Engineer: A lone lysine stands out among the glutamates and uncharged residues of this site on a Streptomyces isomerase. The binder is an antibody Fv, numbered sequentially along each chain.

Target: MPLITVDHSAGLDERLDHDGLAGAVHQACVDKVAARIPACKTTFRSAGENVVGDGAEPVQVLHVEIALLAGRTEEAKAALAETVLGLLPAHIQDPAGVHLSVEVRDLDPAYRSAIA

Starting design: VH: EVQLQESGPSLVKPSQTLSLTCSVTGDSITGGDWSWIRKFPGNKLEYMGYINYRGSTNYHPSLKSRISITRDTSKNQHYLQLSSVTTEDTATYYCANEFLSYWGEGTLVTVSA VL: DIVLTQSPATLSVTPGDSVSLSCRASQSVGYFLHWYQQKSHESPRLLIKYALISESGIPSRFSGSGSGTDFTLSINSVETEDFGMYFCQQSQSRPLTFGGGTKLEIK

Predicted complex (target, then binder):
Amino acid sequence: MPLITVDHSAGLDERLDHDGLAGAVHQACVDKVAARIPACKTTFRSAGENVVGDGAEPVQVLHVEIALLAGRTEEAKAALAETVLGLLPAHIQDPAGVHLSVEVRDLDPAYRSAIA
Amino acid sequence: EVQLQESGPSLVKPSQTLSLTCSVTGDSITGGDWSWIRKFPGNKLEYMGYINYRGSTNYHPSLKSRISITRDTSKNQHYLQLSSVTTEDTATYYCANEFLSYWGEGTLVTVSA
Amino acid sequence: DIVLTQSPATLSVTPGDSVSLSCRASQSVGYFLHWYQQKSHESPRLLIKYALISESGIPSRFSGSGSGTDFTLSINSVETEDFGMYFCQQSQSRPLTFGGGTKLEIK
Repeated sequence: MPLITVDHSAGLDERLDHDGLAGAVHQACVDKVAARIPACKTTFRSAGENVVGDGAEPVQVLHVEIALLAGRTEEAKAALAETVLGLLPAHIQDPAGVHLSVEVRDLDPAYRSAIA
Repeated sequence: EVQLQESGPSLVKPSQTLSLTCSVTGDSITGGDWSWIRKFPGNKLEYMGYINYRGSTNYHPSLKSRISITRDTSKNQHYLQLSSVTTEDTATYYCANEFLSYWGEGTLVTVSA
Repeated sequence: DIVLTQSPATLSVTPGDSVSLSCRASQSVGYFLHWYQQKSHESPRLLIKYALISESGIPSRFSGSGSGTDFTLSINSVETEDFGMYFCQQSQSRPLTFGGGTKLEIK
């Protein structure tokens, strides 16, 4: 059940290909950690304010968190993170200078989900 | 930290099979894809192929009839076999991870009568 | 196969100079272009991945730019340890291919 969150600077609001990015990340989860497309969920969050370093220059940031059910090896999670990092520039207009990061983590064993 | 080390014979006769081992430490080979690359005299690099985390392979088309990449997950090793070698196969052989961000030290294999 | 053409073949410079190395792809590789350094008797070292992103631990004087078919590796203020071979590599299409290299040497 990959839960994917894309947290980014508001300066990227008009520069992101939301559908293309989410689709590429969902496919990476299938390819790298045997996820199923219907189980992949991506939420985009636009930050109203961000500060990078000493705040001297406006820097745009984008961070992807991918939460998985536990049980994958560290190498599989690292491969997923690296694969997703490589996908990001193509889904951002003018990506040079954007600070990019990806984290893969395990969901808490108490995690529950349903469709209402 | 992931570390890779190639081993095998440094001299192979024409028409024989070149066989190399890549030993991986610091992580399991079942979590990623693993590659072989060679560098010819004259600094030409060639990507030879990979074995993925499920054990499936993909090979450079020019090598497809002669190459085999396999693995032994219990030893955390993967292997290169290149059959029917000629002097044109003389090169330094490297193993690397999927992203080519971790490389072994390389091993020179000379094909000579 | 995607052919990567690197230029110049050799670049002779004095430490402290700033230089640019070119890699041109025979068809678009998007951002799937990577730069490696290889010094004598060493294995290749990844410098820049996905055209723009520095690998962890790479000095900030190295930077990458470009997309599609035209790519540049820039070295601001070359240091003596920077002399060696530089290769580009594409990962957009199989088979993965490398450029022919640029030799950075002391003038």

Analyst: That lysine is K32, on a largely helical surface. All structures and binding effects here are computed estimates, untested by experiment.

Engineer: Heavy-chain Y53, in CDR-H2, hydrogen-bonds to the backbone of target D31. What does Y53->D do?

Analyst: The modelled interface improves, and this becomes the reference. The aspartate makes no lasting contact, so the contacts don't explain the gain.

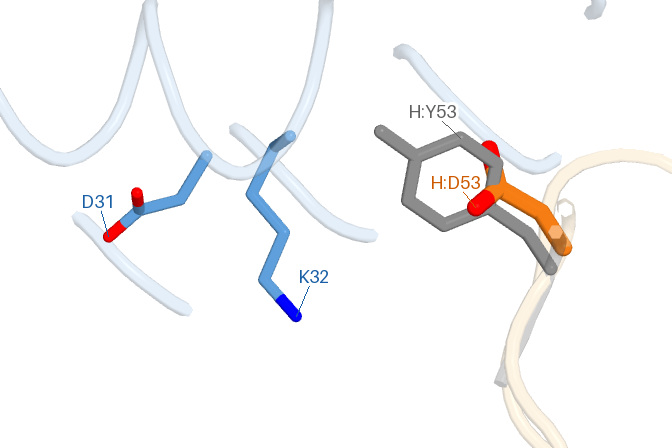
Heavy-chain Y53->D near target D31 and K32, with the old side chain gray, the new one orange and target residues blue. The close-ups each come from a single predicted structure, whose polar contacts are dashed; the discussion ignores those that don't recur across predictions.

Engineer: Heavy-chain F99, in CDR-H3, rests against target A79 and E82. What about F99->G?

Analyst: It is expected to be a much weaker binder, with no reliable pose. Removing the ring probably leaves a gap against the helix.

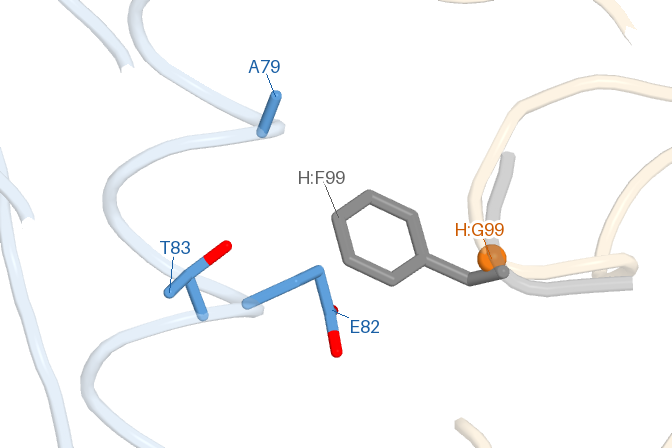
Heavy-chain F99->G near target A79, E82 and T83.

Engineer: In CDR-L2, light-chain Y50 lies against target G86, and L52 against target P95. And with Y50->D and L52->F?

Analyst: The variant falls far behind in the prediction and cannot be placed confidently. Aspartate may be repelled by target E82, or phenylalanine may crowd the loop.

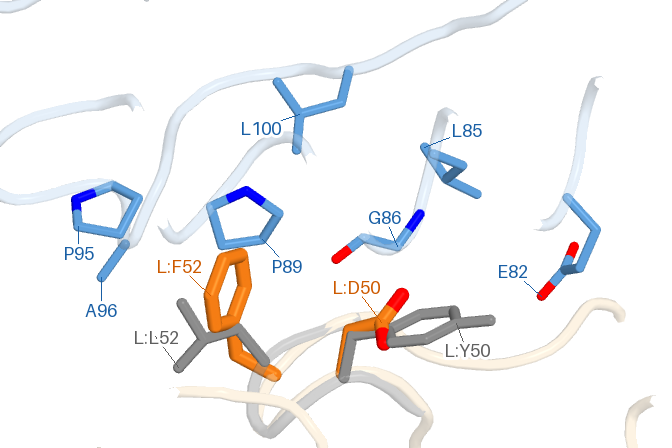
Light-chain Y50->D and L52->F overlaid on the reference pose, near target E82, G86 and P95.

Engineer: Heavy-chain G31, in CDR-H1, grazes target T73, E75 and A76. Suppose G31->R comes with heavy-chain F99->Y, at the A79 and E82 contact?

Analyst: That is far inferior by the score, and its pose is uncertain. Either arginine's bulk or tyrosine's added hydroxyl could be hard to accommodate.

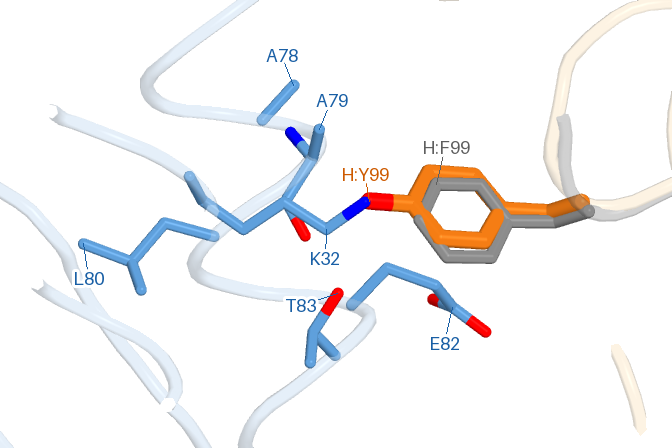
Heavy-chain F99->Y overlaid on the reference pose, near target A79, E82 and T83.

Engineer: Light-chain Y31, in CDR-L1, covers target P89, A90 and P95. What about Y31->W, with light-chain L52->W at P95 and heavy-chain G31->L by T73?

Analyst: The modelled interface deteriorates sharply, leaving no dependable pose. All three side chains grow, so crowding is plausible, though I can't say where.

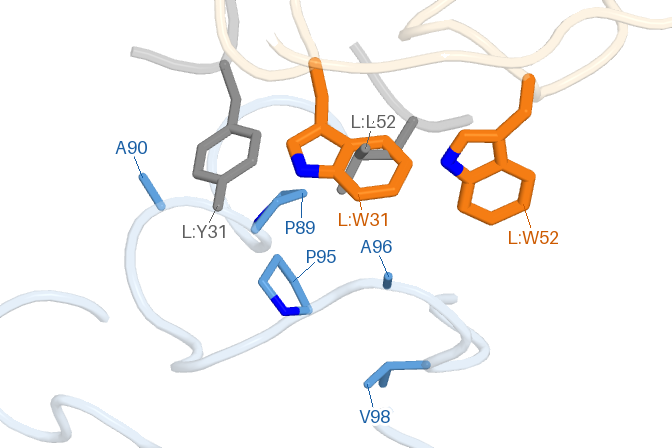
Light-chain Y31->W and L52->W near target P89, A90 and P95.

Engineer: Heavy-chain S28 brushes target E75, T30 brushes T73, and CDR-H3's E98 forms a salt bridge with K32. How do S28->R, T30->Y and E98->W fare?

Analyst: They come out far behind in the prediction, without a trustworthy pose. Tryptophan cannot replace the charge pair, though the bulkier CDR-H1 could also contribute.

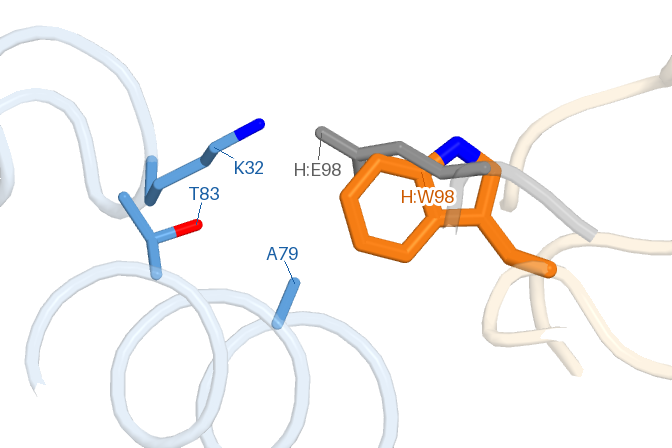
Heavy-chain E98->W near target K32, A79 and T83.

Engineer: Heavy-chain D27 sits against target E75, acid beside acid, and light-chain I53 touches target L85. What follows from D27->G and I53->M?

Analyst: The variant is expected to be a stronger binder and becomes the reference. Glycine only skims E75, while methionine reaches both L85 and P89. Less repulsion and broader hydrophobic packing may each help.

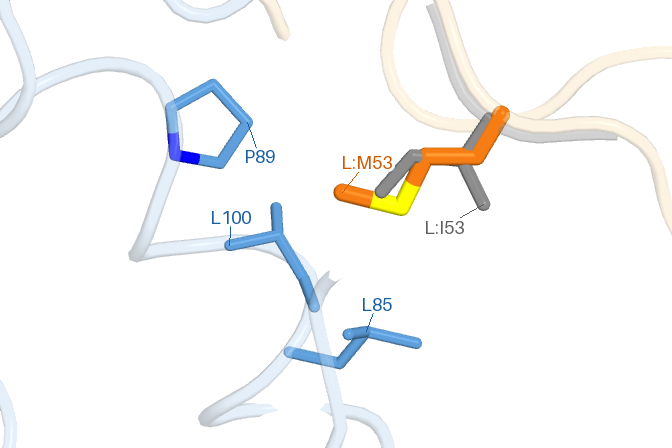
Light-chain I53->M near target L85, P89 and L100.

Engineer: Heavy-chain G31 grazes target T73, E75 and A76, heavy-chain D53 has no steady partner, and light-chain F32 brushes target G86 and L87. What about G31->S, D53->F and F32->Q?

Analyst: The combination is inferior by the score. Serine hydrogen-bonds to T73 and lies against E75, glutamine bonds to the G86 backbone, and phenylalanine just reaches target D31. The contacts don't explain the decline, though an aromatic at heavy-chain 53 again fares worse.

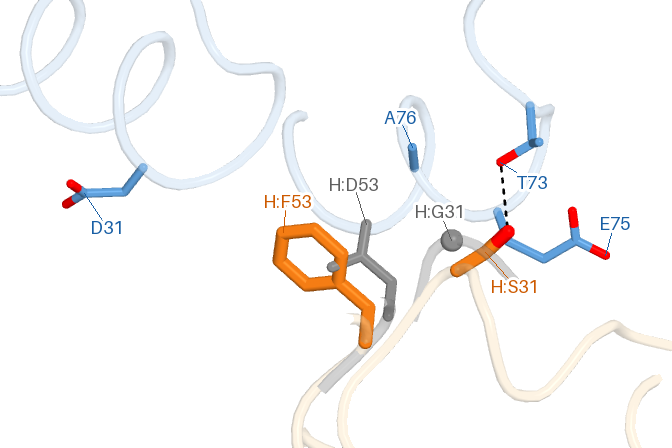
Heavy-chain G31->S and D53->F near target D31, T73, E75 and A76.

Engineer: Take heavy-chain G31->S and light-chain F32->Q at those same light contacts, now with G32->V at a heavy-chain glycine lacking any steady contact. What happens?

Analyst: This comes out ahead in the prediction and is the new reference. Serine bonds to and packs against target T73, valine meets E75, and glutamine bonds to the G86 backbone. Light-chain Y50 also gains a hydrogen bond to E82. Adding valine, keeping heavy-chain D53, or both could explain the difference from the previous variant.

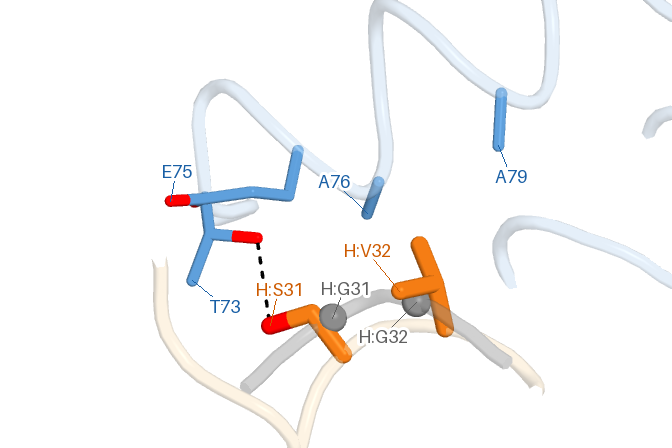
Heavy-chain G31->S and G32->V near target T73, E75, A76 and A79.

Engineer: Heavy-chain G27 skims target E75, heavy-chain E98 pairs with K32, and light-chain M53 covers L85 and P89. What of G27->D, E98->G and M53->L?

Analyst: A much weaker binder is expected, and no pose is convincing. Restoring an acid near E75 while deleting the salt bridge is probably costly; leucine's share is unknown.

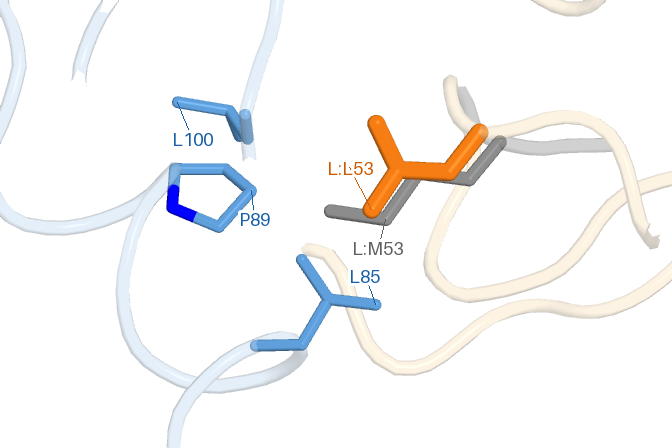
Light-chain M53->L near target L85, P89 and L100.

Engineer: Light-chain K49, in the framework, packs against target E82 and forms a salt bridge with it. How about K49->R, with heavy-chain V32->Y at E75 and heavy-chain E98->W at K32?

Analyst: The modelled interface deteriorates badly, and the placement is uncertain. Arginine keeps its charge, so I suspect the lost K32 pairing or added bulk.

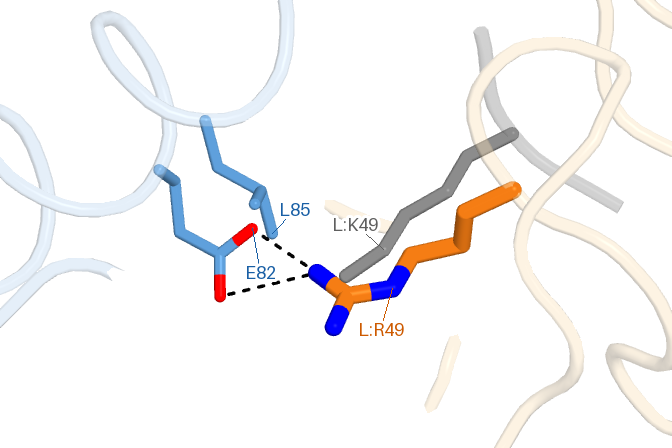
Light-chain K49->R near target E82 and L85.

Engineer: Heavy-chain V32 touches target E75, heavy-chain F99 touches A79 and E82, and light-chain Y50 bonds to E82 while covering G86. What do V32->T, F99->H and Y50->H give?

Analyst: The result is far inferior by the score. Threonine contacts E75 and A79, and the heavy-chain histidine contacts E82 and T83. The light-chain histidine keeps G86 but loses the E82 bond, and a backbone hydrogen bond between heavy-chain S28 and E75 disappears. Smaller, more polar rings may fit this helix less well.

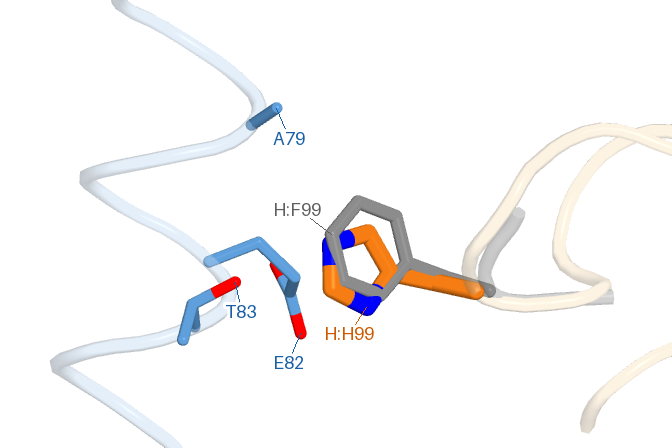
Heavy-chain F99->H near target A79, E82 and T83.

Engineer: Consider heavy-chain G27->I by target E75, light-chain Y31->N at P89, A90 and P95, and light-chain Y50->G at E82 and G86. Where does that land?

Analyst: Far behind in the prediction, with no settled pose. Losing two tyrosines likely strips away much of the light-chain packing, though isoleucine may matter too.

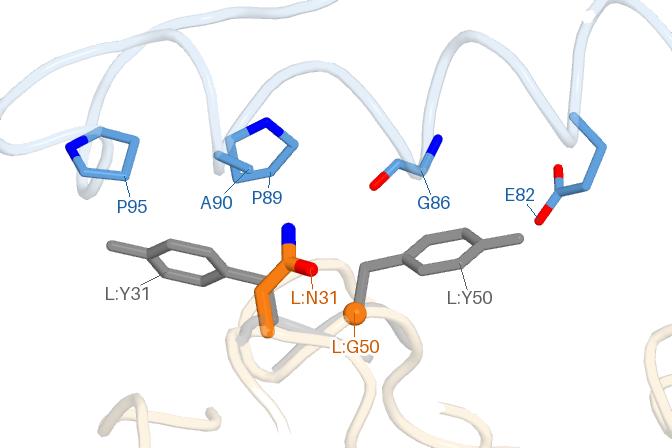
Light-chain Y31->N and Y50->G overlaid on the reference pose, near target E82, G86, P89 and P95.

Engineer: Heavy-chain F99 still rests on target A79 and E82. What does F99->G do in this reference?

Analyst: Again, a much weaker binder is expected. Glycine holds no steady contact, and light-chain Y50 loses its E82 bond, suggesting that the ring also supports neighbouring interactions.

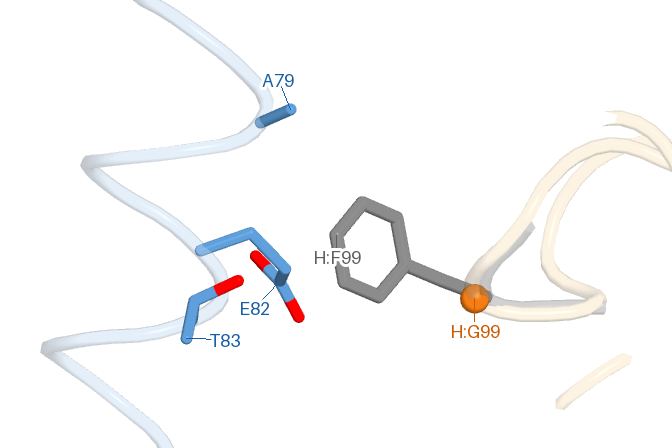
Heavy-chain F99->G near target A79, E82 and T83.

Engineer: And heavy-chain E98->W alone, at the salt bridge with target K32?

Analyst: The modelled interface deteriorates severely, with no credible pose. This edit suffices by itself, probably through lost charge pairing, excess bulk or both.

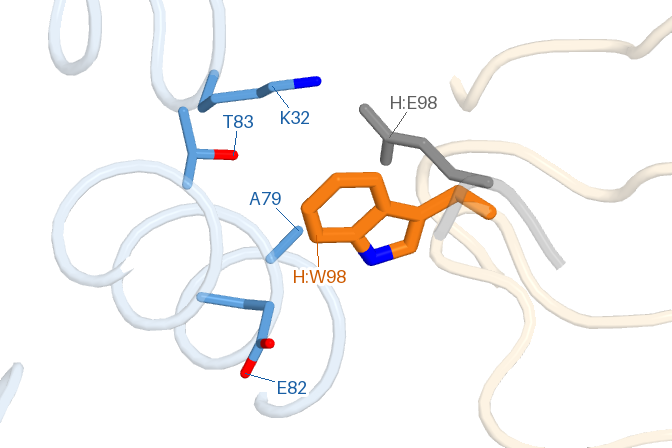
Heavy-chain E98->W near target K32, A79, E82 and T83.

Engineer: Which design is best overall?

Analyst: The reference carrying heavy-chain D27->G, G31->S, G32->V and Y53->D, plus light-chain F32->Q and I53->M. It comes out far ahead of the start, with a confidently predicted interface.

Final design: VH: EVQLQESGPSLVKPSQTLSLTCSVTGGSITSVDWSWIRKFPGNKLEYMGYINDRGSTNYHPSLKSRISITRDTSKNQHYLQLSSVTTEDTATYYCANEFLSYWGEGTLVTVSA VL: DIVLTQSPATLSVTPGDSVSLSCRASQSVGYQLHWYQQKSHESPRLLIKYALMSESGIPSRFSGSGSGTDFTLSINSVETEDFGMYFCQQSQSRPLTFGGGTKLEIK

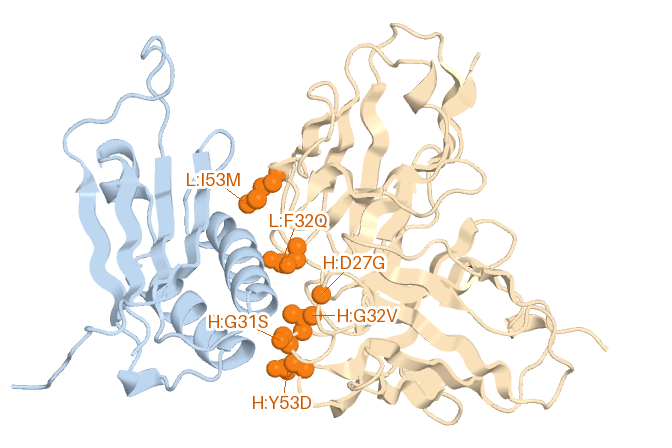
The final complex, with the target pale blue, the binder pale orange and side chains differing from the start as orange spheres.

Engineer: What does this target want from a binder?

Analyst: The predictions favor phenylalanine at heavy-chain 99 against target A79 and E82, and glutamate at heavy-chain 98 opposite K32. Single edits support both, as they do aspartate over tyrosine at heavy-chain 53.

The remaining evidence comes from combined edits. It favors light-chain K49 and Y50 around target E82, and light-chain Y31, L52 and M53 over the hydrophobic patch of L85, P89 and P95. Heavy-chain S31 and light-chain Q32 supply hydrogen bonds to target T73 and the G86 backbone, while compact heavy-chain V32 meets E75.

The predictions argue against an acid beside E75, removing the interface's aromatic rings, giving up the K32 salt bridge, or introducing several bulky side chains at once.